The target is the EIIB component of the ascorbate-specific phosphotransferase system (PTS) from Shigella flexneri, and the binder is a 123-residue nanobody.

Target sequence: MTVRILAVCGNGQGSSMIMKMKVDQFLTQSNIDHTVNSCAVGEYKSELSGADIIIASTHIAGEITVTGNKYVVGVRNMLSPADFGPKLLEVIKAHFPQDVK

Starting nanobody: QVQLVESGGGLVQAGGSLRLSCAASGRTLSLYNIAWFRQAPGKEREFVAAVIEEGYTIYADSVKGRFTISRDNAKNTVFLQMNSLKPEDTAVYYCAAISIYVIARDESQFPYWGQGTQVTVSS

A model of the two together, with the target as the first chain:
């Protein structure tokens, strides 16, 4: 099984790709079975079915509603593993422990 | 386990104010994002407000401008100041806690709940 990450940003495609790359690199280095996709804030609802964890800046994250076994993680700097990393790992370990290698 | 106890509910006239408290014990409140929910008779429990990491606040549209949520980690307590109360604010108010790392607005996501405090607003 693989935890599915959706990075949601307010910016266009360029920032989304960089965020996706940073999250992918961090989770790979952390030995987590994962996938990462990204989208703009206007498109996240159509992407929710394929996501387990949604990561976004705090302001965007506060507007996202999910139910069930899906979790929203808010961060100050989407490009900083020092900011998003500990938060992602805690949520993964707490709710998706089967995906920790 | 964090334990949550609400207080400050009661009967108030429309246009009045109440201040609710959510006191935490067993764990430090700094480990949690805290939200208030409310449930009126015959209705589903609904999100009211949340205070999350670094003091960011989130409000339901129905309470914006009237309610203020605040956190006092030294007192291990979250407050909900409710001003300009309306009869439709009548409900049992619950505080709920989730990991400081998770932002949530749906009741099914919160693992820790208080027992609730009744707020009744008469016209």
């Amino acid at each position: 099984m693989t935890v599915r990450i959706l990075a949601v940003c307010g910016n266009g495609q360029g920032s989304s790709m960089i965020m996706k790359m940073k999250v992918d690199q961090f989770l790979t280095q952390s030995n987590i079975d994962h996938t990462v996709n990204s989208c703009a804030v206007g498109e996240y609802k159509s992407e929710l079915s394929g996501a387990d964890i949604i990561i976004a800046s705090t302001h965007i994250a506060g507007e996202i509603t999910v139910t069930g076994n899906k979790y929203v993680v808010g961060v100050r700097n989407m490009l900083s593993p020092a900011d998003f990393g500990p938060k992602l790992l805690e949520v993964i370990k707490a709710h998706f422990p089967q995906d920790v290698k | 386990q964090v334990q949550l106890v609400e207080s400050g509910g009661g009967l108030v006239q429309a246009g009045g104010s109440l201040r609710l408290s959510c006191a935490a014990s067993g764990r430090t409140l700094s480990l949690y994002n805290i939200a208030w929910f409310r449930q009126a008779p015959g209705k589903e429990r609904e999100f009211v407000a949340a205070v999350i990491e670094e003091g960011y606040t989130i409000y339901a549209d129905s309470v914006k401008g009237r309610f203020t949520i605040s956190r006092d980690n030294a007192k291990n307590t979250v407050f909900l100041q409710m001003n300009s109360l309306k009869p439709e604010d009548t409900a049992v108010y619950y505080c709920a806690a989730i990991s400081i790392y998770v932002i949530a607005r749906d009741e099914s996501q919160f693992p820790y709940w208080g027992q609730g405090t009744q707020v009744t607003v008469s016209s």

The site spans the target's helical residues around Thr58 to Glu63, a loop through Lys70, the strand from Tyr71 to Gly74, nearby Arg76, and a helix carrying Lys87, Glu90 and Val91. The nanobody meets it with CDR2 and CDR3. Numbering runs sequentially along each chain, without an antibody scheme.

All structures and outcomes here are computed predictions, not lab measurements. Each candidate is built on and compared with the parent sequence, the best design so far. Mutations are always in the binder, and target residues are marked as such.

## Candidate 1: V102I/R105K

In CDR3, Val102 rests against target Tyr71, and Arg105 hydrogen-bonds to the backbone of target Gly62. We want a binder at least as good as the parent. Does V102I/R105K clear that bar?

Result: Yes, it is predicted to surpass it, and becomes the parent sequence.

Lys105 keeps the backbone bond, while Ile102 reaches target Val91 as well as Tyr71. The extra carbon may fill a hydrophobic gap, though neither mutation is tested alone.

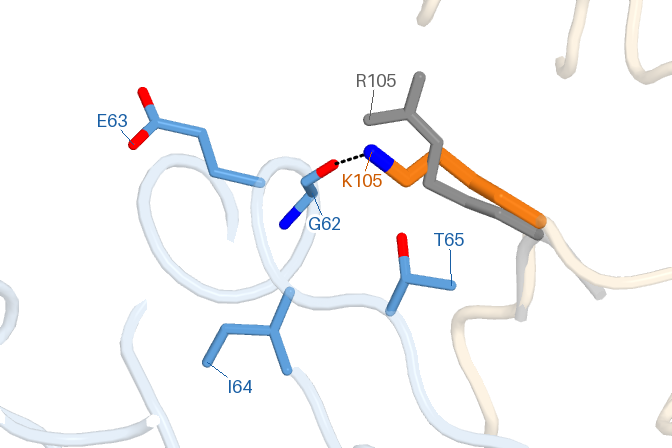
R105K beside target Gly62 to Thr65, with the old side chain gray, the new one orange and target residues blue. Only one of the repeated predictions is pictured each time, with dashes for its possible hydrogen bonds; a bond that most other predictions lack is treated as absent in the text.

## Candidate 2: E54Q/Y101K

Glu54 in CDR2 forms a salt bridge with target Arg76, and Tyr101 in CDR3 lies against target Lys87 and Glu90. Does E54Q/Y101K make the binder less effective?

Result: Yes, it is predicted to be far less effective.

The model cannot place this binder reliably. Removing an acid near target Arg76 and adding a positive charge near target Lys87 could both hurt.

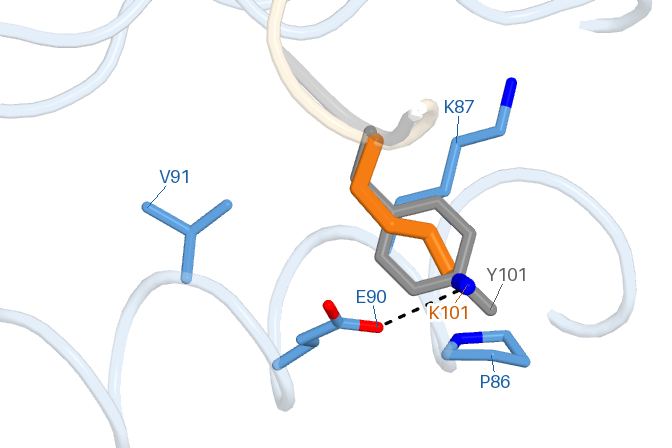
Y101K with target Pro86, Lys87, Glu90 and Val91.

## Candidate 3: E53W/S108N

Glu53 in CDR2 makes a salt bridge with target Lys87, while Ser108 in CDR3 grazes target Gly68. What is the expected outcome of E53W/S108N?

Result: Binding is likely much impaired.

Trp53 only brushes target Arg76, and Asn108 finds no lasting partner. The lost charge pair is the more obvious suspect.

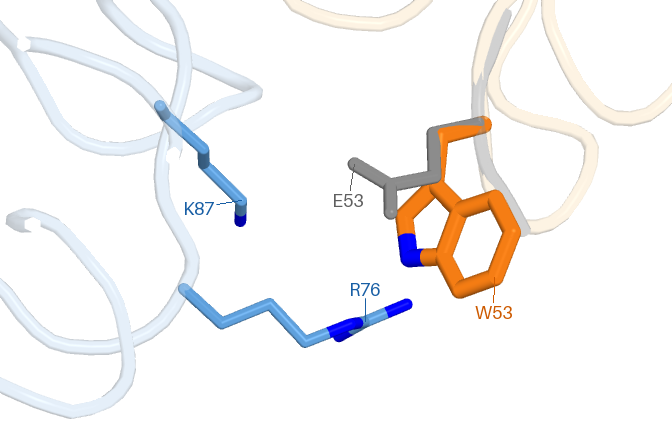
E53W with target Arg76 and Lys87.

## Candidate 4: I103V/Q109Y

In CDR3, Ile103 touches target Ala61 and pairs backbone to backbone with target Val72. Gln109 contacts target Val66 and hydrogen-bonds to the target's Lys70 backbone. How would affinity compare with I103V/Q109Y?

Result: Predicted affinity is higher, and both mutations join the parent sequence.

Val103 keeps its contacts and also packs against target Val72. Tyr109 adds packing with target Thr67, Lys70 and Tyr71, plus a bond to the target's Gly68 backbone. Broader coverage of this loop plausibly outweighs binder Asp106 slipping off target Thr67.

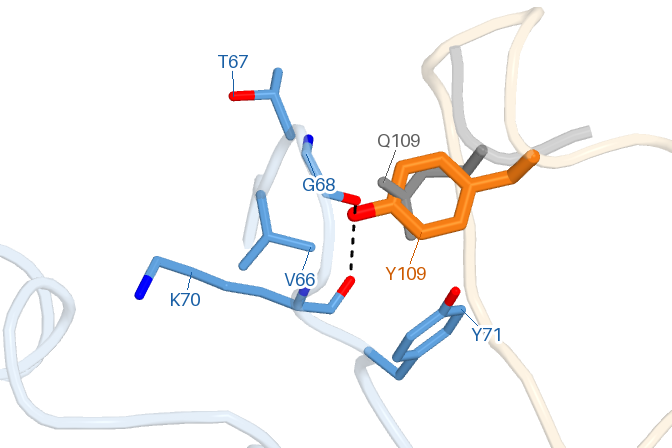
Q109Y with target Val66, Thr67, Gly68, Lys70 and Tyr71.

## Candidate 5: E54W/V103W

Glu54 now leans on target Arg76, and Val103 sits against target Ala61 and Val72. Does E54W/V103W at least match the parent?

Result: No, it is predicted to fall far short.

Trp54 adds contact with target Thr58. Trp103 keeps its backbone bond but shifts its packing to target Gly62, and binder Lys105 loses its bonds to target Gly62 and Thr65. The bulky ring may be displacing this part of CDR3.

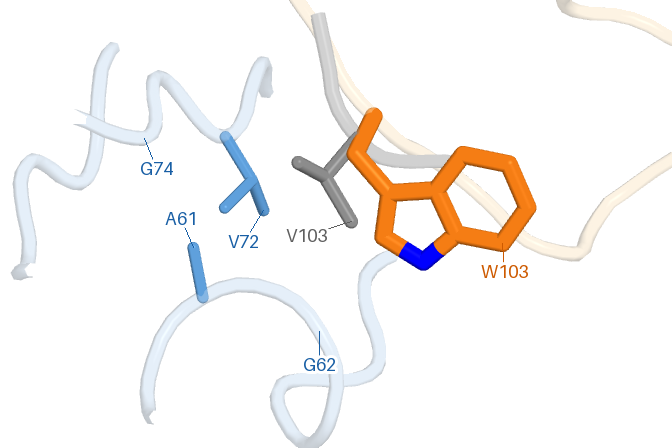
V103W with target Ala61, Gly62, Val72 and Gly74.

## Candidate 6: I52K/Y109W

Ile52 in CDR2 contacts target Thr58, and Tyr109 covers the target's Val66 to Tyr71 stretch. Does I52K/Y109W weaken binding?

Result: Yes, the predicted loss is large.

No dependable pose emerges. A charge at a packing position or an oversized ring against the loop could be responsible.

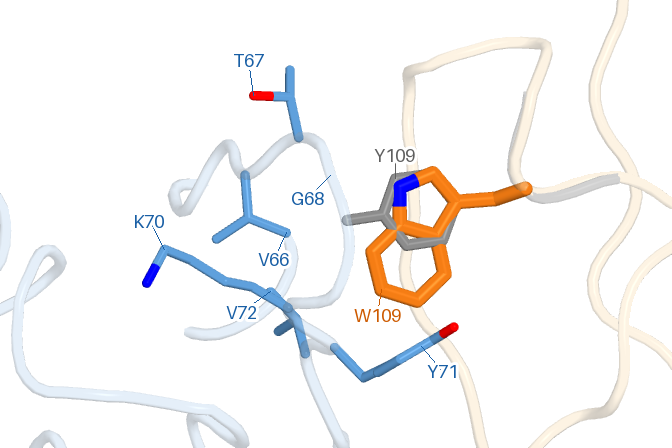
Y109W laid onto the parent's pose, with target Val66 to Gly68 and Lys70 to Val72.

## Candidate 7: Y56M/V103L

Tyr56 in CDR2 lies on target Thr58 and His59, and Val103 on target Ala61 and Val72. What should we expect from Y56M/V103L?

Result: Binding is likely to be far poorer.

Both new residues keep the same partners, so the contacts do not explain the drop.

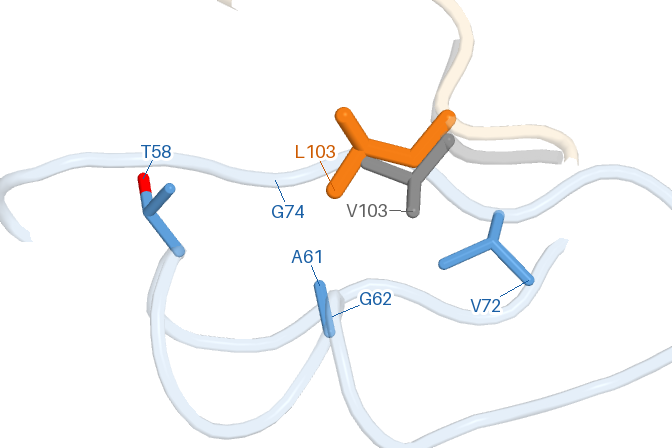
V103L with target Thr58, Ala61, Gly62, Val72 and Gly74.

## Candidate 8: Y101T

Tyr101 still rests on target Lys87 and Glu90. Imagine changing only this residue, to threonine: how would affinity compare?

Result: Predicted affinity is much higher, and Y101T enters the parent sequence.

Thr101 keeps both partners, packs against target Val73, hydrogen-bonds to target Glu90 and pairs its backbone with target Gly74. Binder Ser99 also gains a bond to target Glu90. A small, strand-favoring residue probably lets CDR3 settle closer to the target's strand.

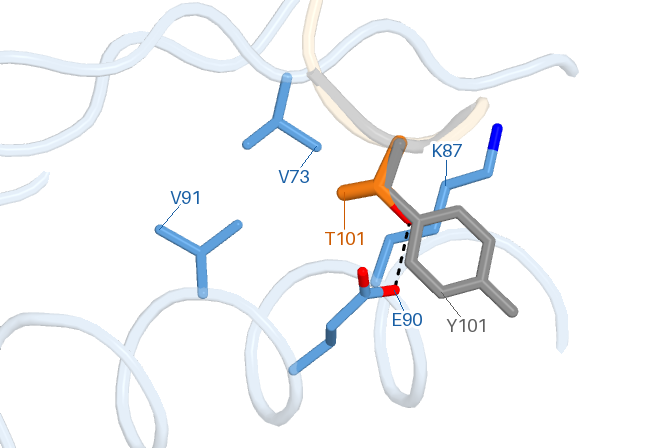
Y101T with target Val73, Lys87, Glu90 and Val91.

## Candidate 9: T101G/Y109H

Thr101 bridges the target's strand and Glu90 helix, while Tyr109 spreads over the target's Val66 to Tyr71 stretch. Is T101G/Y109H at least as good as the parent?

Result: No, it is predicted to fall short.

Gly101 retains only the backbone bond to target Gly74, and His109 gives up packing on target Lys70. Binder Glu54 loses a bond to target Thr58, and Val103 its packing on target Val72. Small size alone seems insufficient at 101, though His109 may share the cost.

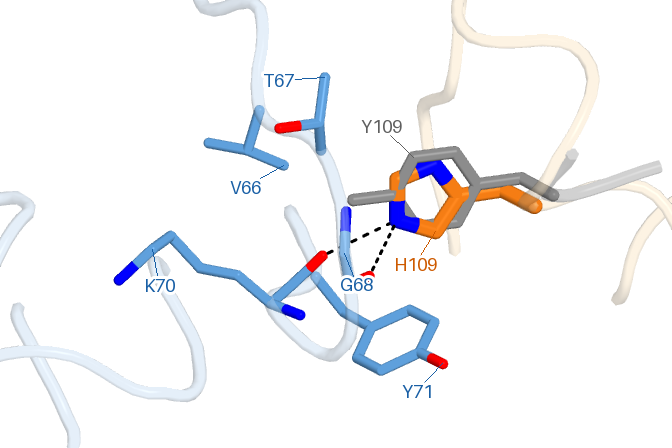
Y109H with target Val66, Thr67, Gly68, Lys70 and Tyr71.

## Candidate 10: S99W/D106R

In CDR3, Ser99 hydrogen-bonds to target Glu90, and Asp106 skims target Val66 and Thr67. Does S99W/D106R make the binder less effective?

Result: Yes, far less effective in the prediction.

Trp99 still bonds to target Glu90, and Arg106 packs against target Thr67. However, binder Thr101 loses its packing on target Val73 and Glu90, and Glu53 its packing on target Arg76. Tryptophan may crowd the neighboring threonine.

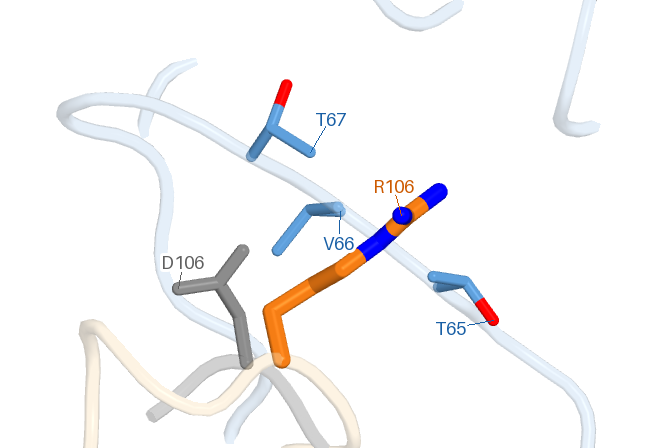
D106R with target Thr65, Val66 and Thr67.

## Candidate 11: Y56S/I102M

Tyr56 covers target Thr58 and His59, and Ile102 spans target Tyr71 and Val91. What is the expected outcome of Y56S/I102M?

Result: Binding is likely much impaired.

Ser56 hardly reaches target Thr58, Met102 loses target Val91, and binder Glu54 no longer bonds to target Thr58. Thinner packing in both loops is a plausible cause.

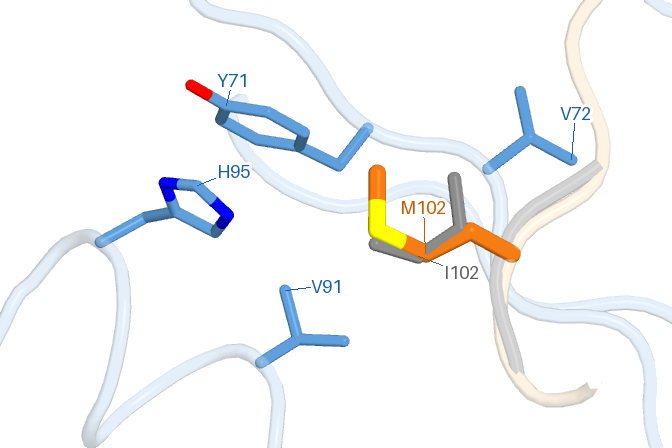
I102M with target Tyr71, Val72, Val91 and His95.

## Candidate 12: Y56D

The parent's Tyr56 ring packs against target Thr58 and His59. How would affinity compare with Y56D alone?

Result: Predicted affinity is roughly unchanged, and the parent keeps Tyr56.

Asp56 touches both residues and hydrogen-bonds to target Thr58 and the His59 backbone, while binder Glu54 loses its own bond to target Thr58. Polar contacts apparently can stand in for the ring.

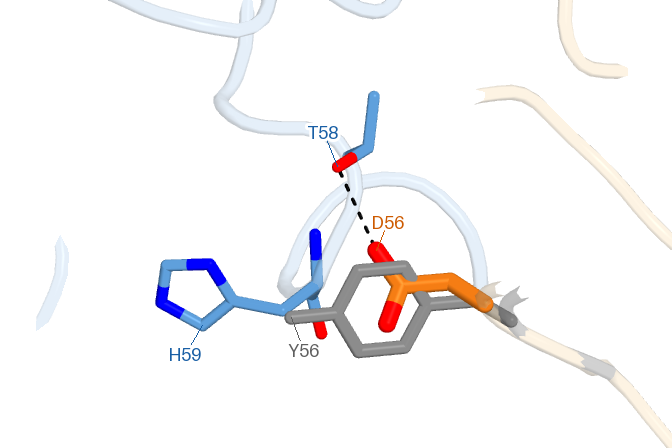
Y56D with target Thr58 and His59.

## Candidate 13: I102R

Ile102 occupies the hydrophobic patch formed by target Tyr71 and Val91. Does I102R match or beat the parent?

Result: No, it is predicted to fall far short.

The model finds no convincing binding mode. This single mutation suggests that the patch cannot accommodate a long, charged side chain.

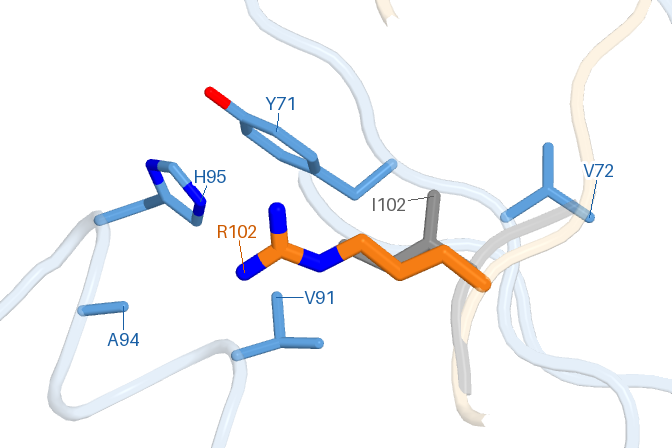
I102R with target Tyr71, Val72, Val91, Ala94 and His95.

## Candidate 14: E53D/K105S

Glu53 now forms salt bridges with target Arg76 and Lys87. Lys105 hydrogen-bonds to target Thr65 and the Gly62 backbone. Does E53D/K105S weaken binding?

Result: Yes, it is predicted to be weaker.

Asp53 holds target Arg76 but misses Lys87, and Ser105 has only a glancing contact with target Thr65. Binder Glu54 gains a salt bridge to target Arg76, while Ile102 loses target Tyr71. Both replacements may simply be too short.

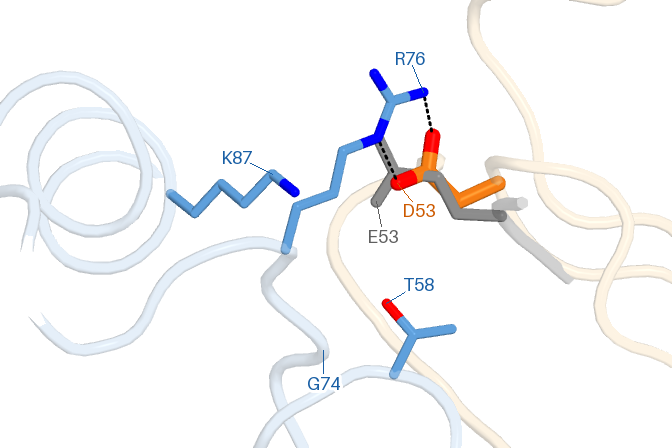
E53D with target Thr58, Gly74, Arg76 and Lys87.

## Candidate 15: T101F/V103M

Thr101 and Val103 pair their backbones with target Gly74 and Val72, respectively. What should we expect from T101F/V103M?

Result: Binding is likely to be far poorer.

Phe101 touches target Lys87 and Glu90, as tyrosine did, but lacks threonine's hydrogen bonds and its contact with target Val73. Met103 keeps its backbone bond but stops packing on target Val72. CDR2 also loses contacts with target Thr58 and Arg76, suggesting that the added bulk shifts the binder.

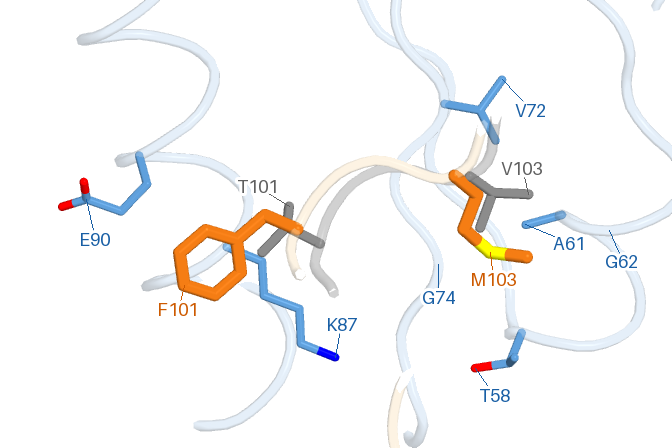
T101F/V103M with target Thr58, Ala61, Gly62, Val72, Gly74, Lys87 and Glu90.

## Candidate 16: E53T/T101M

Glu53 pairs with target Arg76 and Lys87, and Thr101 engages target Val73, Gly74, Lys87 and Glu90. How would affinity compare with E53T/T101M?

Result: Predicted affinity is much lower.

Thr53 trades its salt bridges for contact with target Thr58, and Met101 keeps only the packing on target Lys87 and Glu90. Binder Ser99 loses target Glu90, and Ile102 loses target Val91. Both mutations remove polar anchors, so both probably contribute.

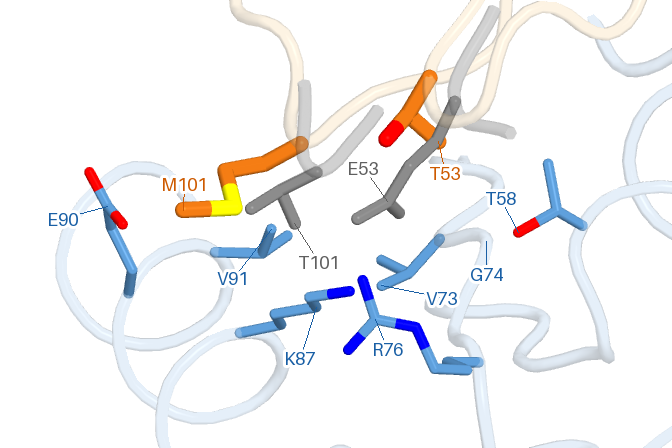
E53T/T101M with target Thr58, Val73, Gly74, Arg76, Lys87, Glu90 and Val91.

## What this target wants

The best design is candidate 8, carrying Y101T/V102I/I103V/R105K/Q109Y. It is predicted to bind far better than the start, with a confidently modelled interface.

Final sequence: QVQLVESGGGLVQAGGSLRLSCAASGRTLSLYNIAWFRQAPGKEREFVAAVIEEGYTIYADSVKGRFTISRDNAKNTVFLQMNSLKPEDTAVYYCAAISITIVAKDESYFPYWGQGTQVTVSS

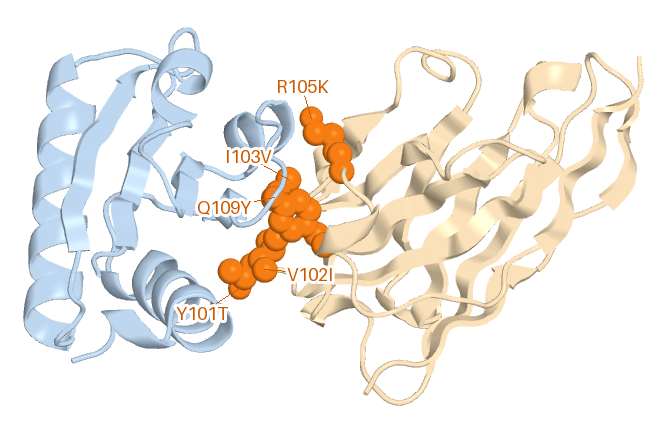
The final complex, with the target pale blue, the binder pale orange and the side chains that differ from the start as orange spheres.

The predictions favor compact, beta-branched residues where CDR3 follows the target's strand. Thr101 has the clearest support, pairing with target Gly74 while bonding to target Glu90. Ile102 covers target Tyr71 and Val91, and Val103 fits against target Ala61 and Val72.

Around this core, they favor a small hydrogen-bonding residue at 99, lysine at 105 to reach target Gly62 and Thr65, and tyrosine at 109 across the target's loop. In CDR2, Glu53 is long enough to reach both target Arg76 and Lys87, Ile52 and Glu54 hold target Thr58, and position 56 accepts tyrosine or aspartate.

They disfavor arginine at 102, bulk at 101, anything larger than valine at 103, and removing the acid at 53. Apart from Y101T, Y56D and I102R, these preferences are inferred from paired mutations and are less certain.